Substitutions in a minibinder against a PadR family transcriptional regulator

Target sequence: MTKLSHLYTIAPTHTQLNLNQAVWWVCFLLKSSNTYHTDIKNKLQRDYPNFKLSSCILDQALSLLRNEKLVTTTDQPTGTRGAKRKIYAIAPAGQSLVNDFANLWRQFTNG

Starting binder sequence: SLLKRKAKKKLMEVLEEYENLPEKDEKAVEEFAKKVANVVAEYDKKIGRYEPEGRKLLREFVKNKVLEGESPSDVIFKVQLGLLED

Structure prediction before any mutation:
């Protein structure tokens, strides 16, 4: 007989984001600031300890977002001579998508 | 914050409970939506912005998305993202 309390106390410690979830995460993160690939993964783990984001899925999400012109990239110096890092930024169309969700969410809360 | 983190964890517990049900009929979907809205309402009350009509709209949003075929995991993730809009 399976204990009922056992079922209710177990939560997944890490669930891999699917592509759709990764796309939404990237868009929401980038609406507030530009950033780089590793930071996107690290901030997910800090804010959502029950989720993880593989480099493979993140690369697919970033490629899709760039192809759809929702996100752009630039190369920025890291402060070390010759070193560069790809910085992702939300494009105007991507900002509109995230703003539409924010407006919908405000209907659910007092705001 | 600790309040947001706790709310996000409770949402994962609600998702796990739903995913483990033997049958996922409309009654199960309605209970899922109710529990999701209750987690958000508990959070909003603690931060002083509870709005009962907004909870009804969120409950209907969750129910309709799942009935339309959106995966419950995707719906939960959207709710968690909504908590970040604070």
């Amino acid at each position: 007989m399976t204990k009922l309390s056992h079922l209710y106390t177990i939560a997944p410690t890490h669930t891999q984001l699917n592509l759709n979830q990764a796309v939404w995460w990237v868009c929401f993160l980038l609406k507030s600031s530009n950033t780089y690939h590793t930071d996107i993964k690290n901030k997910l783990q800090r804010d959502y300890p029950n989720f993880k984001l593989s480099s493979c899925i993140l690369d697919q999400a970033l490629s899709l977002l760039r192809n759809e012109k929702l996100v752009t990239t630039t190369d920025q110096p890291t402060g070390t001579r010759g070193a560069k890092r790809k910085i992702y930024a939300i494009a105007p169309a991507g900002q509109s998508l995230v703003n539409d969700f924010a407006n919908l969410w405000r209907q659910f809360t007092n705001g | 914050s600790l309040l947001k983190r706790k709310a996000k964890k409770k949402l994962m517990e609600v998702l796990e409970e739903y995913e483990n049900l033997p049958e996922k009929d409309e009654k199960a979907v309605e209970e899922f939506a109710k529990k999701v809205a209750n987690v958000v309402a508990e959070y909003d009350k603690k931060i002083g912005r509870y709005e009962p009509e907004g909870r009804k709209l969120l409950r209907e949003f969750v129910k309709n998305k799942v009935l339309e075929g959106e995966s419950p995991s995707d719906v939960i993730f959207k709710v968690q993202l909504g908590l970040l809009e604070d």

The target is a PadR family transcriptional regulator from Ravarandavirus, possibly a single domain of it. The site facing the 86-residue binder is largely helical and rich in aromatic residues, including target W24, F28, Y48, F101, W105 and F108, alongside polar ones such as N18 and Q21. All structures and binding outcomes here are computed, with no measurements behind them. Each mutant is built on the best design so far and compared with it, and substitutions always refer to the binder.

Binder R49 lies in a loop and rests against target T109. Should I prioritize R49T?

Prediction: There is no particular reason to; expected binding is about the same, and R49 stays. Threonine makes no lasting target contact, but binder K46 and I47 now reach T109, which may compensate.

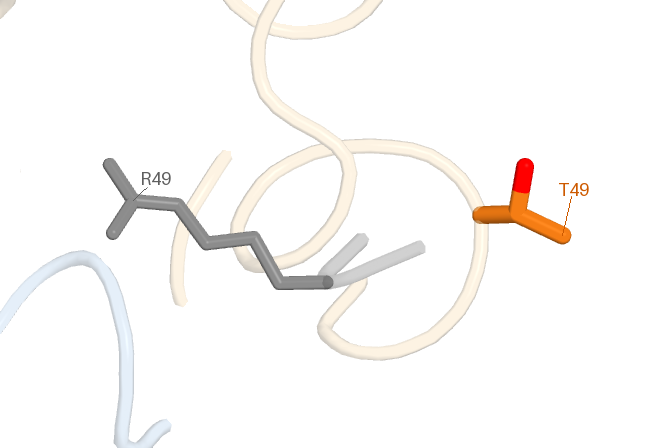
R49T, with the old binder laid onto the new pose, the old side chain gray and the new one orange; target residues, blue in close-ups, are too distant to appear. Each close-up shows one of several predicted models, with close polar atoms joined by dashes; a bond that most other predictions lack is treated as absent in the text.

Binder E85, on helix 4, touches target F28 and forms a salt bridge with K31. Would E85L leave binding unaffected?

Prediction: No, modelled binding rises greatly, and E85L is carried forward. Leucine gives up the salt bridge and nestles among target F28, F101, A102 and W105. This hydrophobic patch probably suits it better than a carboxylate, which is costly to remove from water.

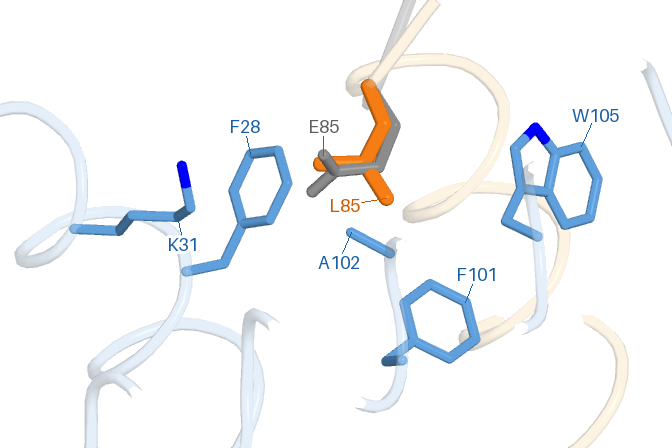
E85L with target F28, K31, F101, A102 and W105.

Binder K8, on helix 1, hydrogen-bonds to the backbone of target D47 and leans on Y48. Would K8M raise or lower binding?

Prediction: Neither; computed binding hardly moves, and the mutant is set aside. Methionine loses the hydrogen bond but still meets Y48, suggesting that the bond adds little.

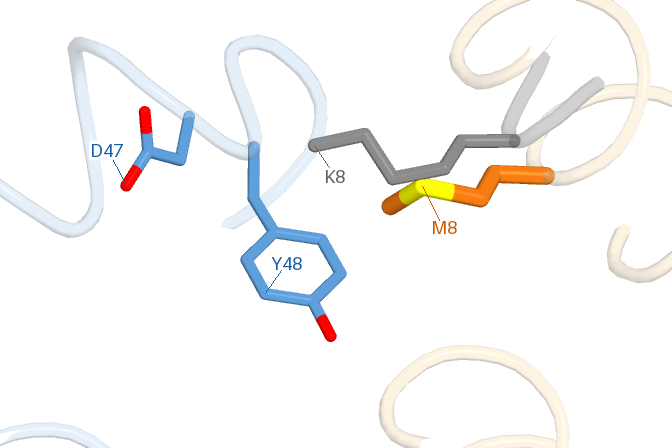
K8M with target D47 and Y48.

Binder L85 sits among target F28, F101, A102 and W105. Is L85F worth prioritizing?

Prediction: No, binding is expected to fall. Phenylalanine touches the same four residues, so the contacts do not explain the loss. Its larger, rigid ring may fit less comfortably.

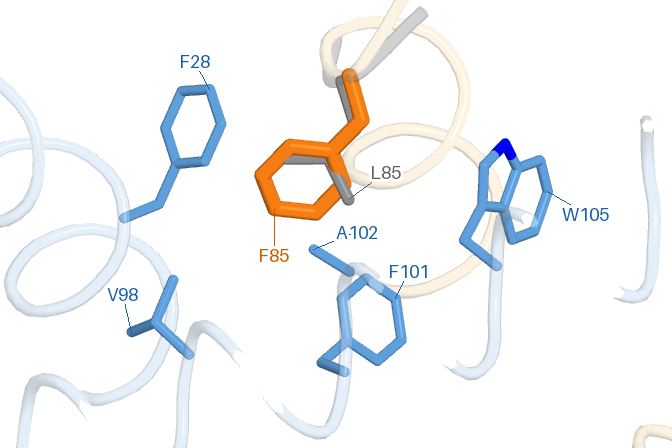
L85F with target F28, V98, F101, A102 and W105.

On helix 4, binder F77 contacts target L17, Q21 and F51, while the backbone of binder G82 hydrogen-bonds to target W105. Is it true that F77T + G82I would make no difference?

Prediction: No, predicted binding drops sharply, and the binder cannot be placed reliably. Losing an aromatic anchor, crowding the glycine position or both could be responsible.

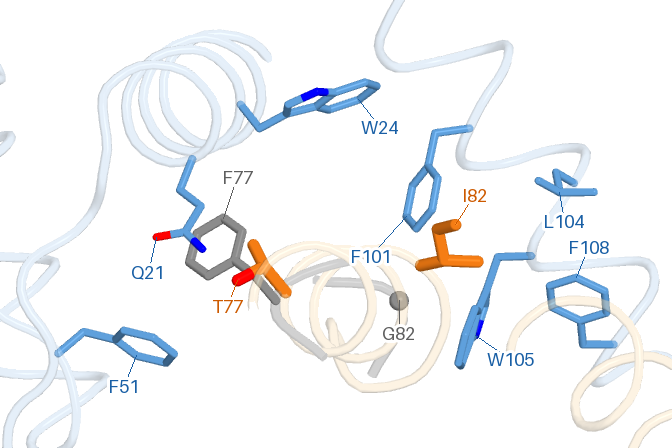
F77T + G82I laid onto the earlier design's pose, with target Q21, W24, F51, F101, L104, W105 and F108.

Binder L85 covers the patch around target F28 and W105 from the end of helix 4. Which way would L85P move binding?

Prediction: Far down, most likely, and no dependable model of the complex emerges. Proline lacks both leucine's reach and a backbone NH, so it may uncover the patch and distort the helix end.

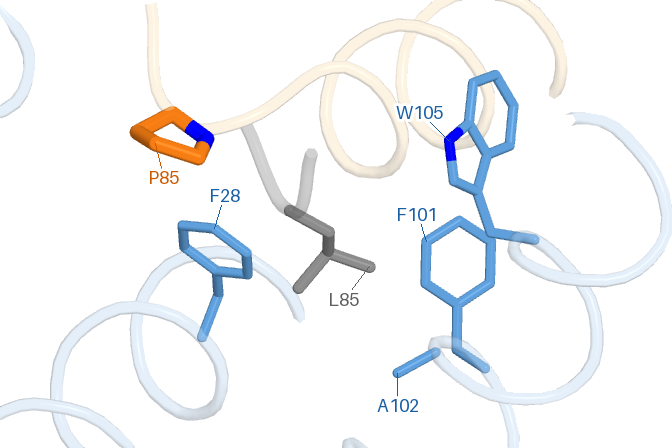
L85P laid onto the earlier design's pose, with target F28, F101, A102 and W105.

Binder V79, on helix 4, lies against target W105, the hydrogen-bond partner of binder G82. Should V79Y + G82I be a priority?

Prediction: No, modelled binding falls. Tyrosine hydrogen-bonds to the W105 backbone and isoleucine reaches target F101, A102 and W105, but the binder shifts and its D74 loses hydrogen bonds to target N18 and N20. Added bulk in one place seems to cost contacts in another.

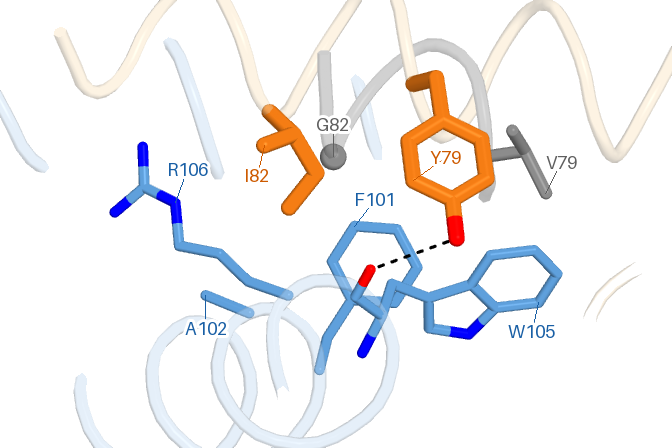
V79Y + G82I with target F101, A102, W105 and R106.

Binder R49 touches target T109, and binder L58, on helix 3, meets target W105 and F108. Would binding be unaffected by R49N + L58F?

Prediction: No, a large drop is expected. Asparagine only grazes target T109 and N110, phenylalanine keeps leucine's partners, and binder L84 loses target F28. Since R49T is tolerated, crowding at position 58 is plausible, though neither substitution is tested alone.

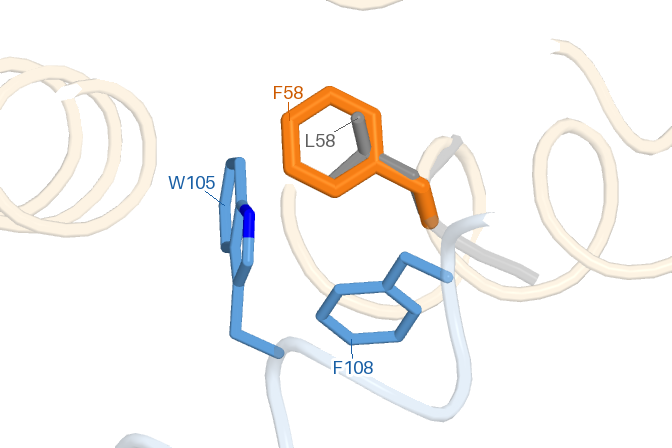
L58F with target W105 and F108.

Binder K78, on helix 4, rests on target F101. Would K78A strengthen or weaken binding?

Prediction: Weaken it, most likely. Alanine scarcely reaches F101, and binder L84 loses target F28. Lysine's long hydrocarbon stem probably provides useful packing against the F101 ring.

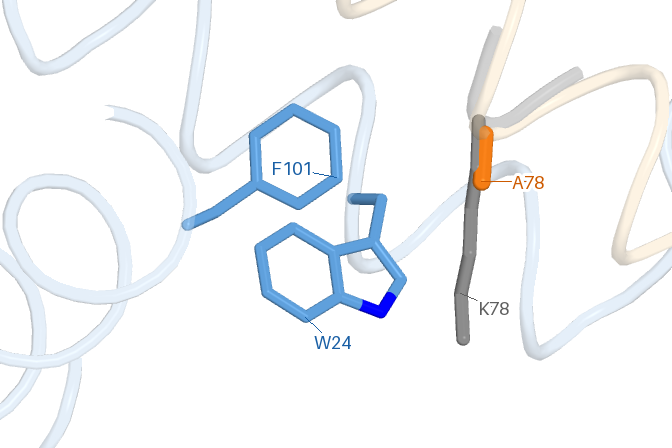
K78A with target W24 and F101.

Binder R55, on helix 3, brushes target F108, while binder D74, on helix 4, hydrogen-bonds to target N18, N20 and Q21. Should I make R55E + D74F?

Prediction: No, computed binding falls steeply, leaving the binder's placement uncertain. Phenylalanine cannot replace aspartate's hydrogen bonds, a likely cause, although the charge reversal at position 55 may contribute.

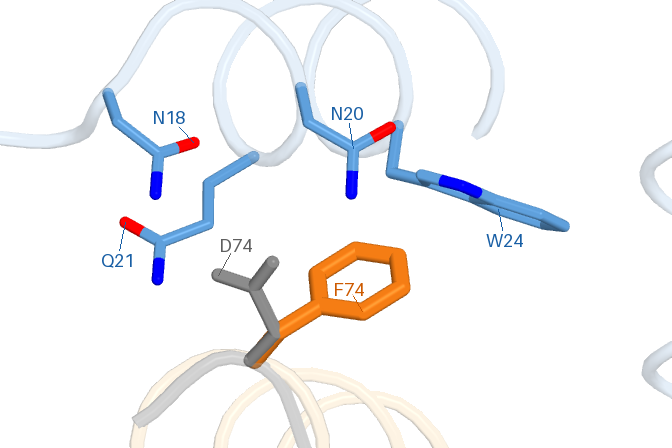
D74F laid onto the earlier design's pose, with target N18, N20, Q21 and W24.

Binder K8 engages target D47 and Y48, and binder L58 lies against target W105 and F108. Would K8E + L58R leave binding as it is?

Prediction: No, it is expected to be far weaker. Both new side chains keep their aromatic neighbors, but the D47 hydrogen bond disappears. Arginine may bury a charge at a hydrophobic contact and glutamate may repel D47; their effects cannot be separated here.

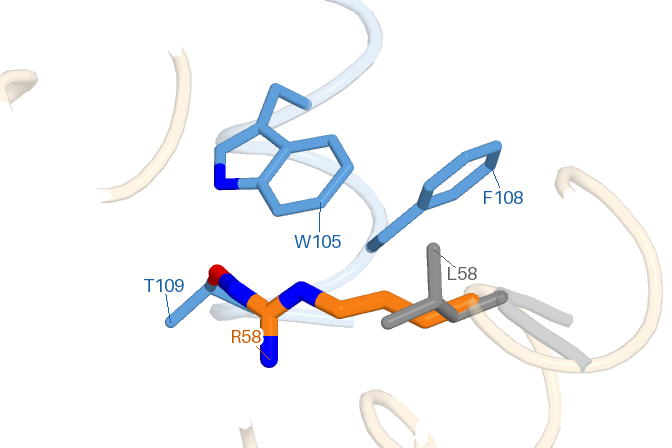
L58R with target W105, F108 and T109.

Binder L85 contacts target F28, F101, A102 and W105. Would L85Y raise or lower binding?

Prediction: Lower it, most likely. Tyrosine touches target F28, K31 and A102 but loses F101 and W105, suggesting that its long, polar-tipped ring cannot settle where leucine does.

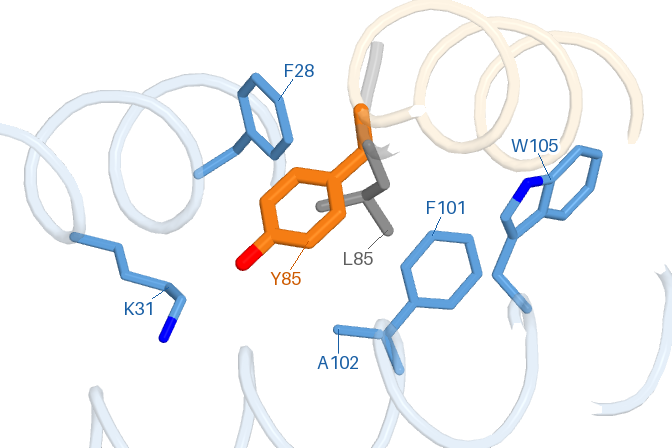
L85Y with target F28, K31, F101, A102 and W105.

Binder K8 meets target D47 and Y48, while binder L84, on helix 4, touches target F28 and Y48. Should I prioritize K8M + L84N?

Prediction: Yes, modelled binding rises, and both join E85L in the best design so far. Asparagine hydrogen-bonds to Y48, methionine contacts target Y48 and P49, and binder F77 gains target W25 and L44. K8M alone is neutral, which points to L84N and its polar bond, though the pair may act together.

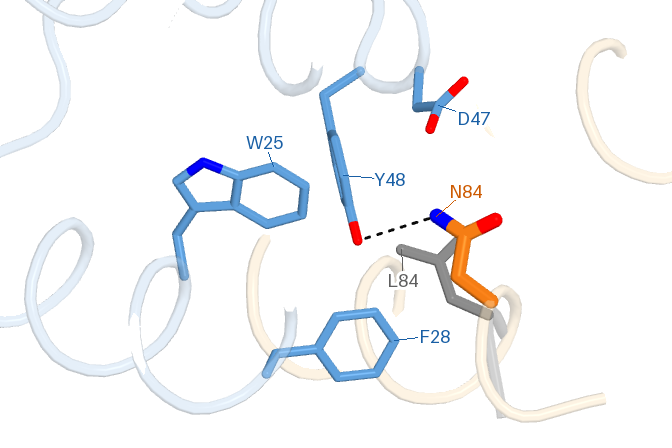
L84N with target W25, F28, D47 and Y48.

Binder L85 still occupies the hydrophobic patch by target F28 and F101. Is it true that L85K would leave binding unaffected?

Prediction: No, predicted binding drops. Lysine keeps only F28 from that patch and brings its positive charge near target R106. Lost packing and repulsion probably both count.

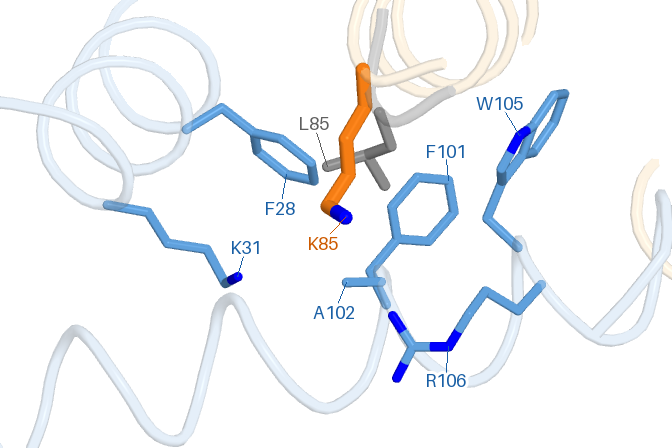
L85K with target F28, K31, F101, A102, W105 and R106.

Binder F61, on helix 3, presses against target L104 and F108. Would F61M move binding up or down?

Prediction: Down, most likely. Methionine retains F108 but loses L104, perhaps because a slim, flexible chain covers less of this surface than a ring.

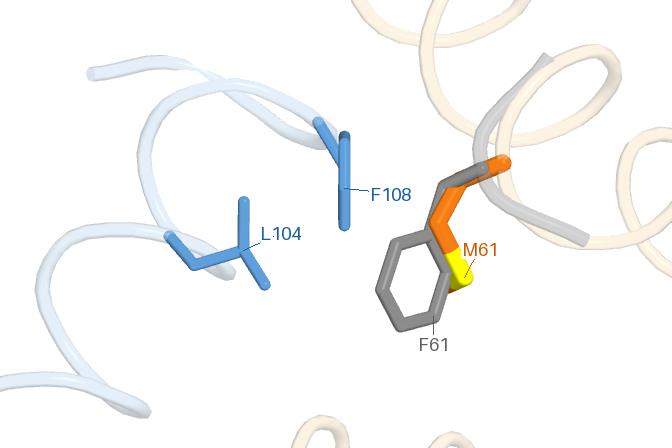
F61M with target L104 and F108.

Binder R5, on helix 1, now hydrogen-bonds to the backbone of target R46. Does R5D deserve priority?

Prediction: Not particularly; expected binding is essentially unchanged, and R5 stays. Aspartate makes no persistent target contact, so the hydrogen bond appears dispensable.

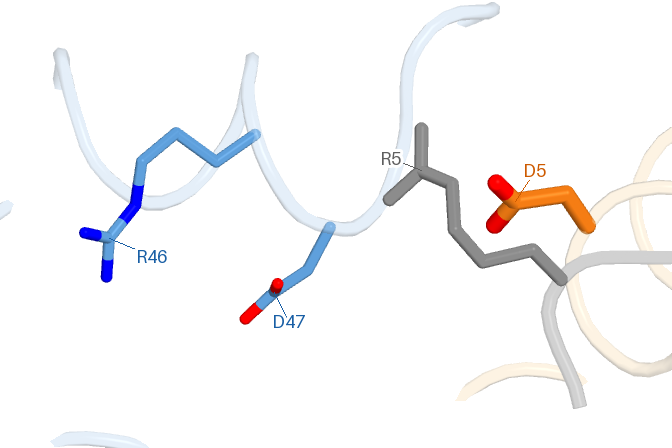
R5D with target R46 and D47.

Binder G82 hydrogen-bonds through its backbone to target W105. Would G82L leave binding unchanged?

Prediction: No, computed binding drops greatly. Leucine touches target F101 and W105, but the hydrogen bond goes, binder V79 loses W105 and binder L85 loses F101. Glycine probably allows a close approach that a bulky side chain blocks, consistent with both G82I mutants.

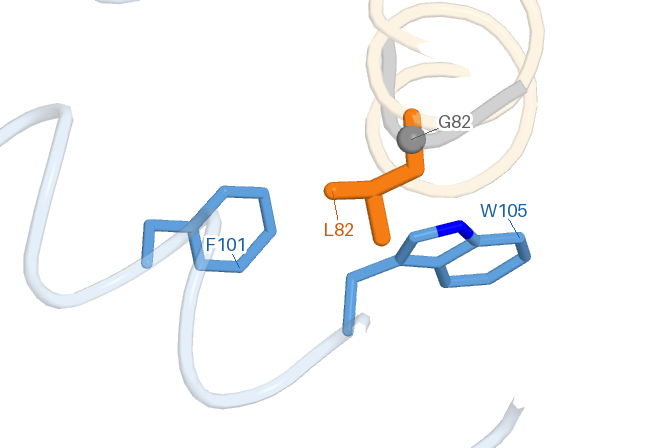
G82L with target F101 and W105.

Binder F61 contacts target L104 and F108. Would F61W be expected to raise or lower binding?

Prediction: Raise it, most likely, and F61W is kept. Tryptophan holds both contacts and adds target F101, suggesting that its broader ring spans more of the hydrophobic surface.

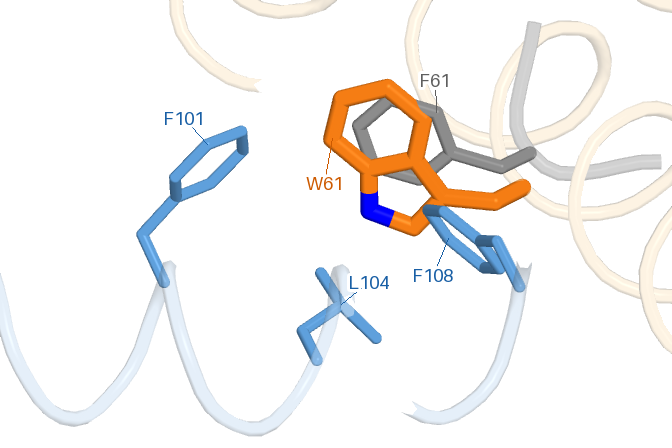
F61W with target F101, L104 and F108.

The best design overall carries K8M + F61W + L84N + E85L. It is predicted to bind far better than the start, and its interface is modelled with confidence.

Final binder sequence: SLLKRKAMKKLMEVLEEYENLPEKDEKAVEEFAKKVANVVAEYDKKIGRYEPEGRKLLREWVKNKVLEGESPSDVIFKVQLGLNLD

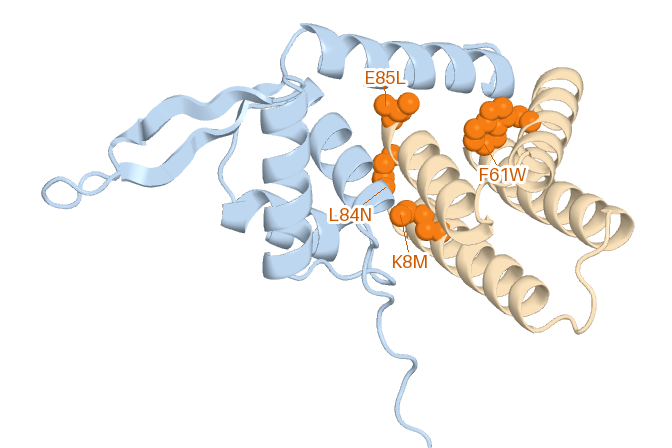
The whole final complex, with the target pale blue, the binder pale orange and the side chains that differ from the start as orange spheres.

What does this target want from a binder? The predictions favor close hydrophobic packing by binder helices 3 and 4 against the target's aromatic residues. Among the side chains tried, that means leucine at 85, a broad tryptophan ring at 61, lysine's long stem at 78 and glycine at 82. They also favor keeping binder L58, F77 and the hydrogen-bonding D74, and placing asparagine at 84 beside target Y48, although that evidence comes from paired substitutions. Binder positions 5, 8 and 49 tolerate the single substitutions tried.

The predictions argue against charge, aromatic rings or proline at 85, bulk at 82, and smaller side chains at 61 or 78.